Student: The target is a trafficking protein particle complex subunit from Trypanosomatidae.

Target sequence: MTLYSIYVFNRYGDTIYTKQWKRTSAVQHGEDGLVAGFVYTLQHISSQLSSTQAGGLRAVHTPLYKVHYLETMTGYRVALFTDKAMSTALVQVALTELLKDVFIRTVTKNPSYRHEKGMLITGTEFEEAMEALFRQKKLLT

Starting nanobody: QLQLVESGGGLVQAGGSMRLSCAASRNIINYMMGWHRQAPGKQRELVAKIYRGKTSYADSVKGRFTISRDNTKNTVYLQMNSLKVEDTAVYYCAAFDPETFLLYWGQGTQVTVSS

Here is the predicted structure of the unmutated complex.
Amino acid sequence: MTLYSIYVFNRYGDTIYTKQWKRTSAVQHGEDGLVAGFVYTLQHISSQLSSTQAGGLRAVHTPLYKVHYLETMTGYRVALFTDKAMSTALVQVALTELLKDVFIRTVTKNPSYRHEKGMLITGTEFEEAMEALFRQKKLLT
Amino acid sequence: QLQLVESGGGLVQAGGSMRLSCAASRNIINYMMGWHRQAPGKQRELVAKIYRGKTSYADSVKGRFTISRDNTKNTVYLQMNSLKVEDTAVYYCAAFDPETFLLYWGQGTQVTVSS
Repeated sequence: MTLYSIYVFNRYGDTIYTKQWKRTSAVQHGEDGLVAGFVYTLQHISSQLSSTQAGGLRAVHTPLYKVHYLETMTGYRVALFTDKAMSTALVQVALTELLKDVFIRTVTKNPSYRHEKGMLITGTEFEEAMEALFRQKKLLT
Repeated sequence: QLQLVESGGGLVQAGGSMRLSCAASRNIINYMMGWHRQAPGKQRELVAKIYRGKTSYADSVKGRFTISRDNTKNTVYLQMNSLKVEDTAVYYCAAFDPETFLLYWGQGTQVTVSS
């Protein structure tokens, strides 16, 4: 079970954090498609759901990889690329803790961080806490 | 886990017809099924979708393309008539489960329309 890469987006669509653990050409093409077409795909899929909001998407399964997805009420989004064997349920728990605990205490509560277009995550605190969480959840060795 | 396999693509002359098939590895009756396409240098776009007997089409394909499903074969079809060069793309089958919010893609099949 392998982590490939992670992307964190703000509500403006900026990539505010990314990390690559392992690169493959199949995952790279999926990552390019994610950035280029992600919002469009969500809008078209969710438009037929009578009671479901666009932010309900949990994962995208492809022949070669999975993309695990979570969006907060404030419009922050995470996409985690993994192999197909990675448990969707376990990853959803980990991403929930990432955005509701790690992100809040290392980024949102940082007095220097402003929630505006173009504002990136800087320093090492978020990445270190994220990887510690993923090791605790057995997603990263 | 649901697997989707597209077939039926290839080379066809403008004005011609082609039918794409999407075979699913399990029952798809409760899924929203759709066809998307991606032309070179363009974003993937929705072409057609079907859910509980209701169909929807992109304006660019209305009247020319028909989506249908055979639940006994777990298969979705896209009948493409009056093909244009602008229809050249990789066509992807998609399945969305509204109960779990999981989206599944196939590998894609190439459709090339020559003038």

Tutor: All the structures and effects on binding discussed here are computed predictions, not laboratory measurements.

Student: Numbering straight along each chain, the first design is M32→N + Y104→Q in the binder. How does it compare with the start, our reference?

Tutor: It comes out behind in the prediction. In the reference, M32 in CDR1 rests against the target's Q48, and Y104 in CDR3 against its H61. The variant has no reliable placement on the target, so its contacts are unknown. Two polar amides may offer poorer packing surfaces than a methionine and an aromatic ring, but the effects of the two substitutions cannot be separated.

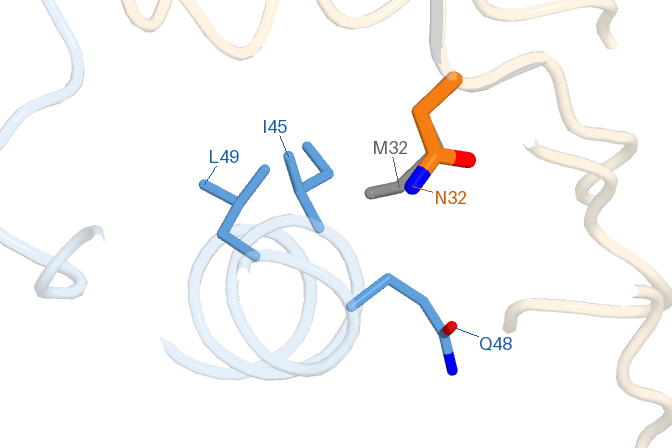
M32→N is overlaid on the reference pose near target I45, Q48 and L49, with the old side chain gray, the new one orange and target residues blue. In every panel, a dashed line is a polar contact in that particular model; the text follows the consensus of the predictions, so the two can differ.

Student: What does K49→I do in the binder's CDR2?

Tutor: Computed binding goes down. The lysine only grazes the target's H44, S47 and Q48, and the isoleucine variant gives no trustworthy pose. A flexible, charged side chain becomes a branched, nonpolar one, but such faint contacts do not explain the loss.

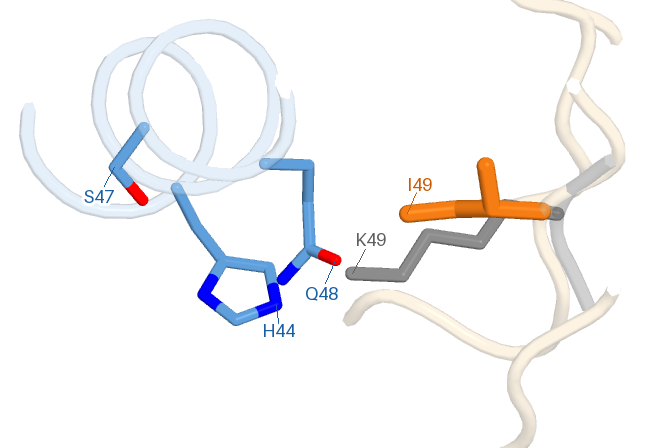
K49→I is shown with target H44, S47 and Q48.

Student: And L103→I, in CDR3?

Tutor: It scores below the reference. L103 lies against the target's I45 and V60, while its backbone forms hydrogen bonds with those of A59 and H61 in a target strand. Where the isoleucine would sit is uncertain. It is just as large as leucine and also hydrophobic, but branches closer to the backbone, which suggests that shape matters here.

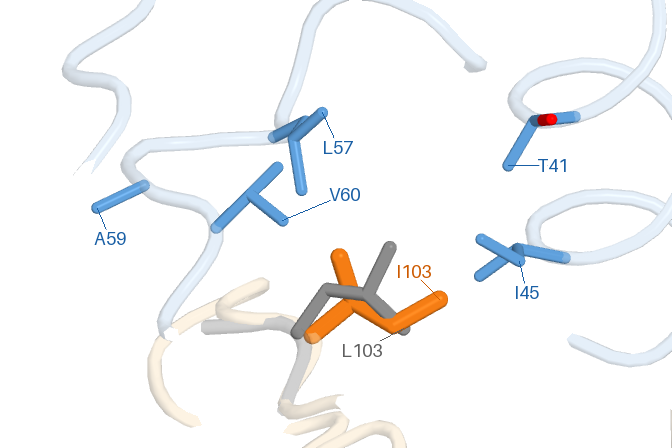
L103→I is overlaid on the reference pose beside target T41, I45, L57, A59 and V60.

Student: How does L103→P fare?

Tutor: It is predicted to impair binding. No dependable pose emerges, but chemistry offers a likely reason. Proline lacks the amide hydrogen that a backbone donates in strand pairing, and its ring restricts the chain. Both could disturb the bonds that leucine makes with the target's A59 and H61.

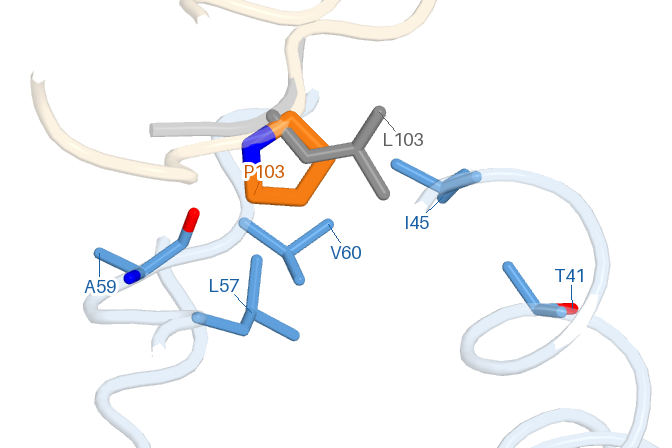
L103→P is laid onto the reference pose with target T41, I45, L57, A59 and V60.

Student: What about the neighboring position, with L102→G?

Tutor: The predicted effect is negative. The binder's L102 leans on the target's R58 and A59, and glycine has no side chain to do the same. It may also loosen the loop next to the paired backbone, although the variant's placement is too uncertain to show this.

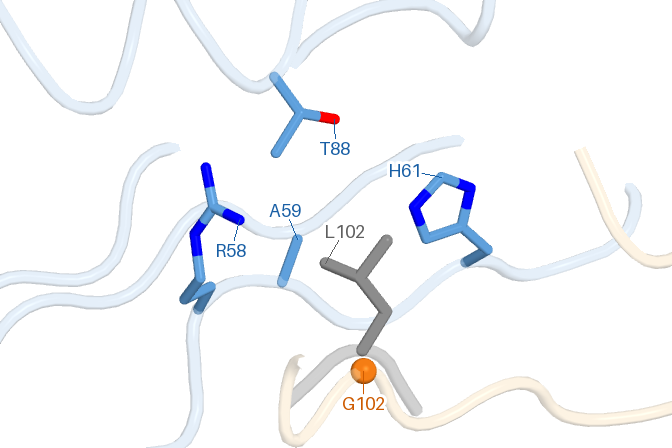
L102→G is overlaid on the reference pose near target R58, A59, H61 and T88.

Student: What happens with L103→Q?

Tutor: Computed binding goes down, and the new contacts cannot be read with confidence. Glutamine would bring a polar amide to where leucine meets the target's I45 and V60. Those side chains offer no hydrogen bonds, so the amide would probably give up water with little in return.

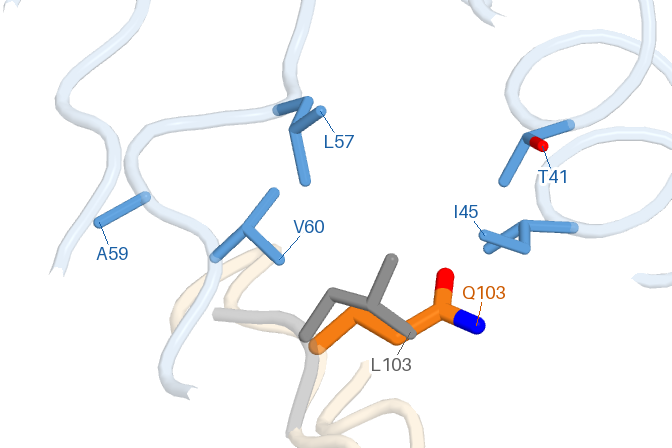
L103→Q is superimposed on the reference pose among target T41, I45, L57, A59 and V60.

Student: And the shorter amide, L103→N?

Tutor: This design also comes out behind in the prediction, with no settled pose. Asparagine branches at the same point as leucine but is polar. A roughly similar outline seems insufficient against the target's nonpolar I45 and V60.

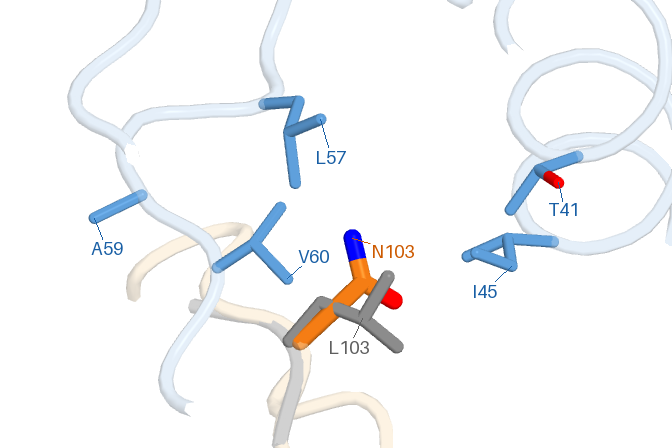
L103→N is overlaid on the reference pose with target T41, I45, L57, A59 and V60.

Student: How about R52→K + K54→I in CDR2?

Tutor: It scores about level with the reference, so the starting design stays in place. Neither original residue touches the target consistently, which fits the lack of change. The variant cannot be placed reliably, so there is no evidence of new contacts either.

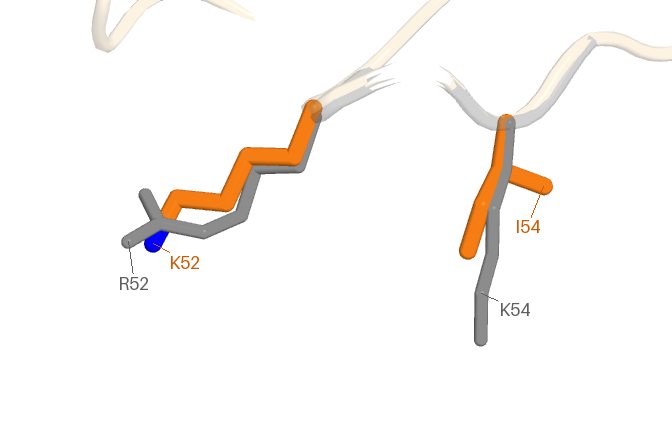
R52→K + K54→I is overlaid on the reference pose, with no target residue near enough to draw.

Student: What comes of F96→L + Y104→F, both in CDR3?

Tutor: Together they are predicted to impair binding. The binder's F96 presses on I45 and L49 of a target helix, and Y104 on the target's H61. Leucine offers less surface than phenylalanine, and the other substitution removes a hydroxyl. Either could matter, and there is no dependable pose to suggest which.

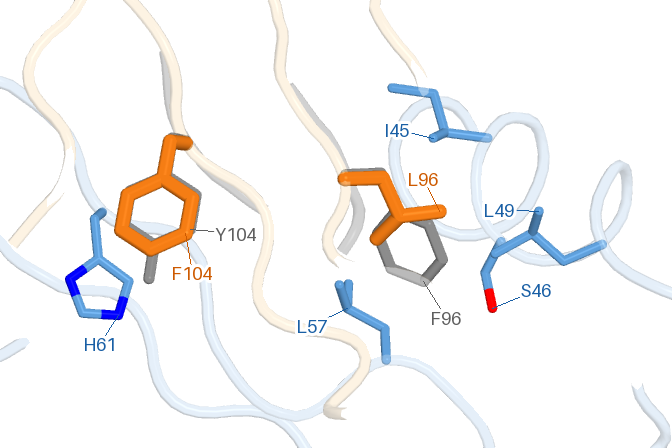
F96→L + Y104→F is shown with target I45, S46, L49, L57 and H61.

Student: Where does L103→M land?

Tutor: It scores below the reference, again with its contacts unresolved. Methionine is hydrophobic, but longer and more flexible than leucine. Taken with the isoleucine result, this suggests that the spot by the target's I45 and V60 favors leucine's particular shape as well as its nonpolar character.

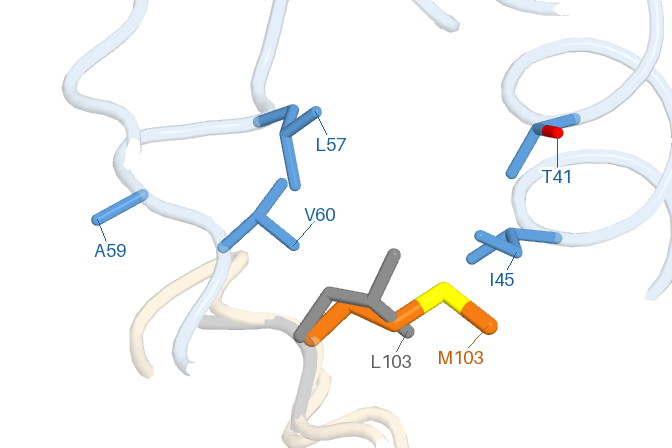
L103→M is laid onto the reference pose beside target T41, I45, L57, A59 and V60.

Student: What does M32→L + L102→E do?

Tutor: It comes out far ahead in the prediction and becomes the reference, carrying both substitutions forward. Where M32 touched the target's Q48, L32 meets its L49, a hydrophobic pairing. Where L102 rested on the target's R58 and A59, E102 lies along A59 and H61 and forms hydrogen bonds to H61 and T88. Glutamate's carbon stem can still pack, while its carboxylate accepts bonds that leucine's side chain cannot. Both changes plausibly help, but this design alone cannot divide the credit.

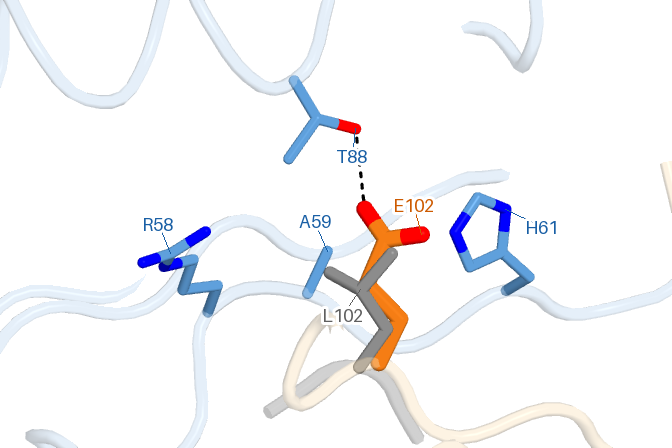
L102→E is shown with target R58, A59, H61 and T88.

Student: On that reference, what is the effect of F101→E in CDR3?

Tutor: Computed binding goes up, and this design takes over as the reference. F101 lay against the target's A54, G56 and L57. E101 keeps the backbone pairing with the target's R58, packs against G56 and R58, and adds a hydrogen bond to the backbone of G56. That bond, and perhaps a negative charge near the arginine, may account for the gain. It comes even though the binder's E102 loses its hydrogen bond to the target's T88.

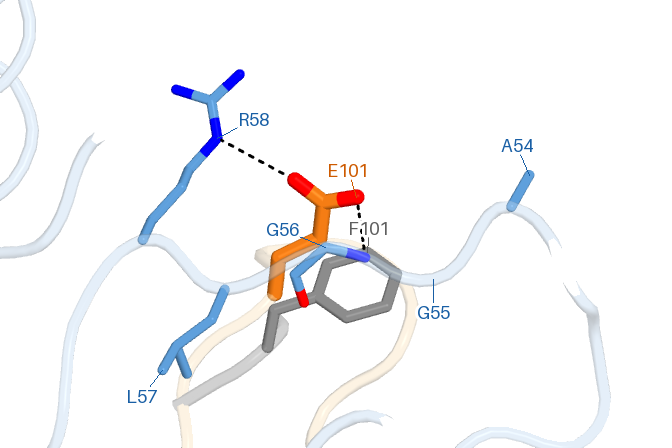
F101→E is shown with target A54, G55, G56, L57 and R58.

Student: What about E102→L, which restores the starting residue?

Tutor: The predicted effect is negative, so glutamate stays. E102 touches the target's A59, H61 and T88 and hydrogen-bonds to H61. Leucine returns to R58 and A59 without that bond, and the binder's E101 stops packing against R58. This substitution isolates position 102: glutamate is favored over leucine in this setting, probably because it engages H61 and leaves R58 available to E101.

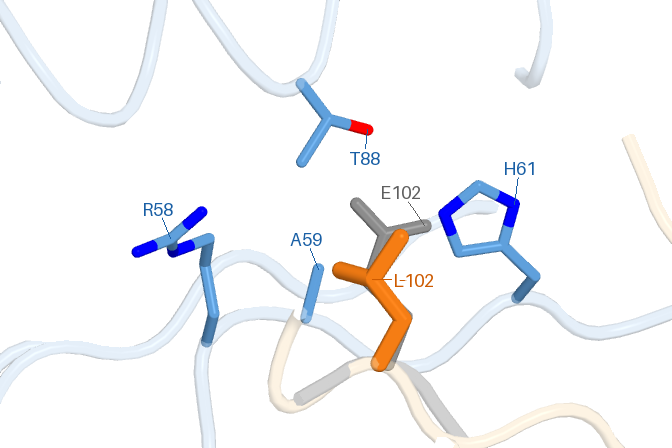
E102→L is shown with target R58, A59, H61 and T88.

Student: How does E101→L + E102→Q compare?

Tutor: It scores far below the reference, and no reliable pose remains. Leucine's side chain cannot hydrogen-bond to the target's G56. Glutamine could still bond to the target's H61, but both negative charges near its R58 are gone. Losing these polar interactions is a reasonable explanation, though neither substitution can be singled out.

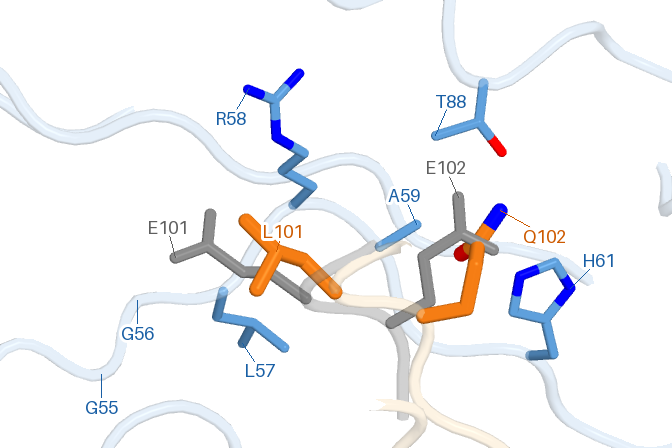
E101→L + E102→Q is overlaid on the reference pose with target G55, G56, L57, R58, A59, H61 and T88.

Student: And L103→G + Y104→A?

Tutor: Computed binding goes down sharply, and the reference stands. G103 keeps the backbone bonds to the target's A59 and H61 but loses leucine's contact with V60. A104 only brushes V60 and H61, whereas tyrosine packed against H61.

The binder also shifts. Its H36, R44 and L46 lose their respective contacts with the target's L49, I45 and Q48. Meanwhile its K49 reaches the target's Q48, its F96 reaches L57, and its E102 regains the bond to T88. These gains apparently fail to replace the lost packing, so backbone pairing alone seems insufficient. Each substitution's share is unknown.

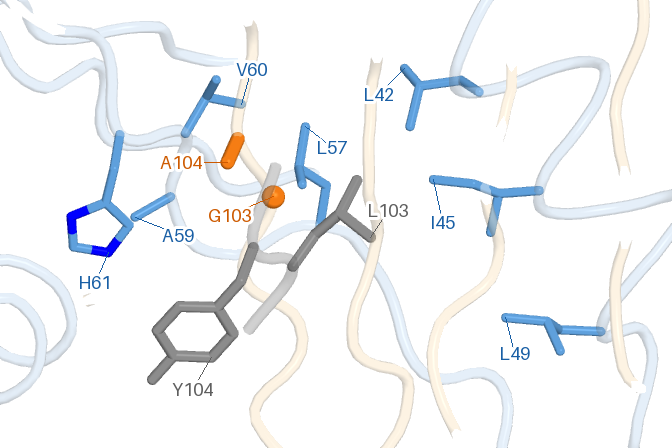
L103→G + Y104→A is shown with target L42, I45, L49, L57, A59, V60 and H61.

Student: Which design is best overall?

Tutor: The one carrying M32→L + F101→E + L102→E. It comes out far ahead of the start in the prediction, and its modelled interface is moderately confident.

Final sequence: QLQLVESGGGLVQAGGSMRLSCAASRNIINYLMGWHRQAPGKQRELVAKIYRGKTSYADSVKGRFTISRDNTKNTVYLQMNSLKVEDTAVYYCAAFDPETEELYWGQGTQVTVSS

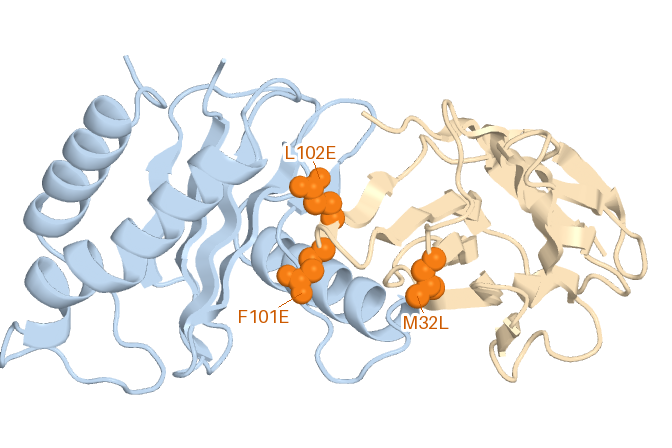
The whole final complex is shown with the target pale blue, the binder pale orange and the side chains that differ from the start as orange spheres.

Student: What does this target want from a binder, then?

Tutor: The predictions favor a binder whose residues 101 to 105 run along the target's R58 to H61, pairing backbone with backbone. They favor glutamate at 101, by the target's G56 and R58, and at 102, bonded to its H61. At 103 they prefer leucine, against the target's V60, to every replacement tried. Tyrosine at 104 covers H61 and seems worth keeping, though it changes only alongside other substitutions.

Against the target's helix, the best model places the binder's L32, H36 and F96 on L49, and its H36, R44 and W105 on I45. The binder's L46 and K49 engage the target's Q48. This suggests keeping hydrophobic side chains at 32 and 96, although neither position is tested alone, and lysine is favored over isoleucine at binder position 49.

The predictions argue against proline, polar amides or differently shaped hydrophobic residues at 103, against glycine within the paired stretch, and against removing both negative charges at 101 and 102.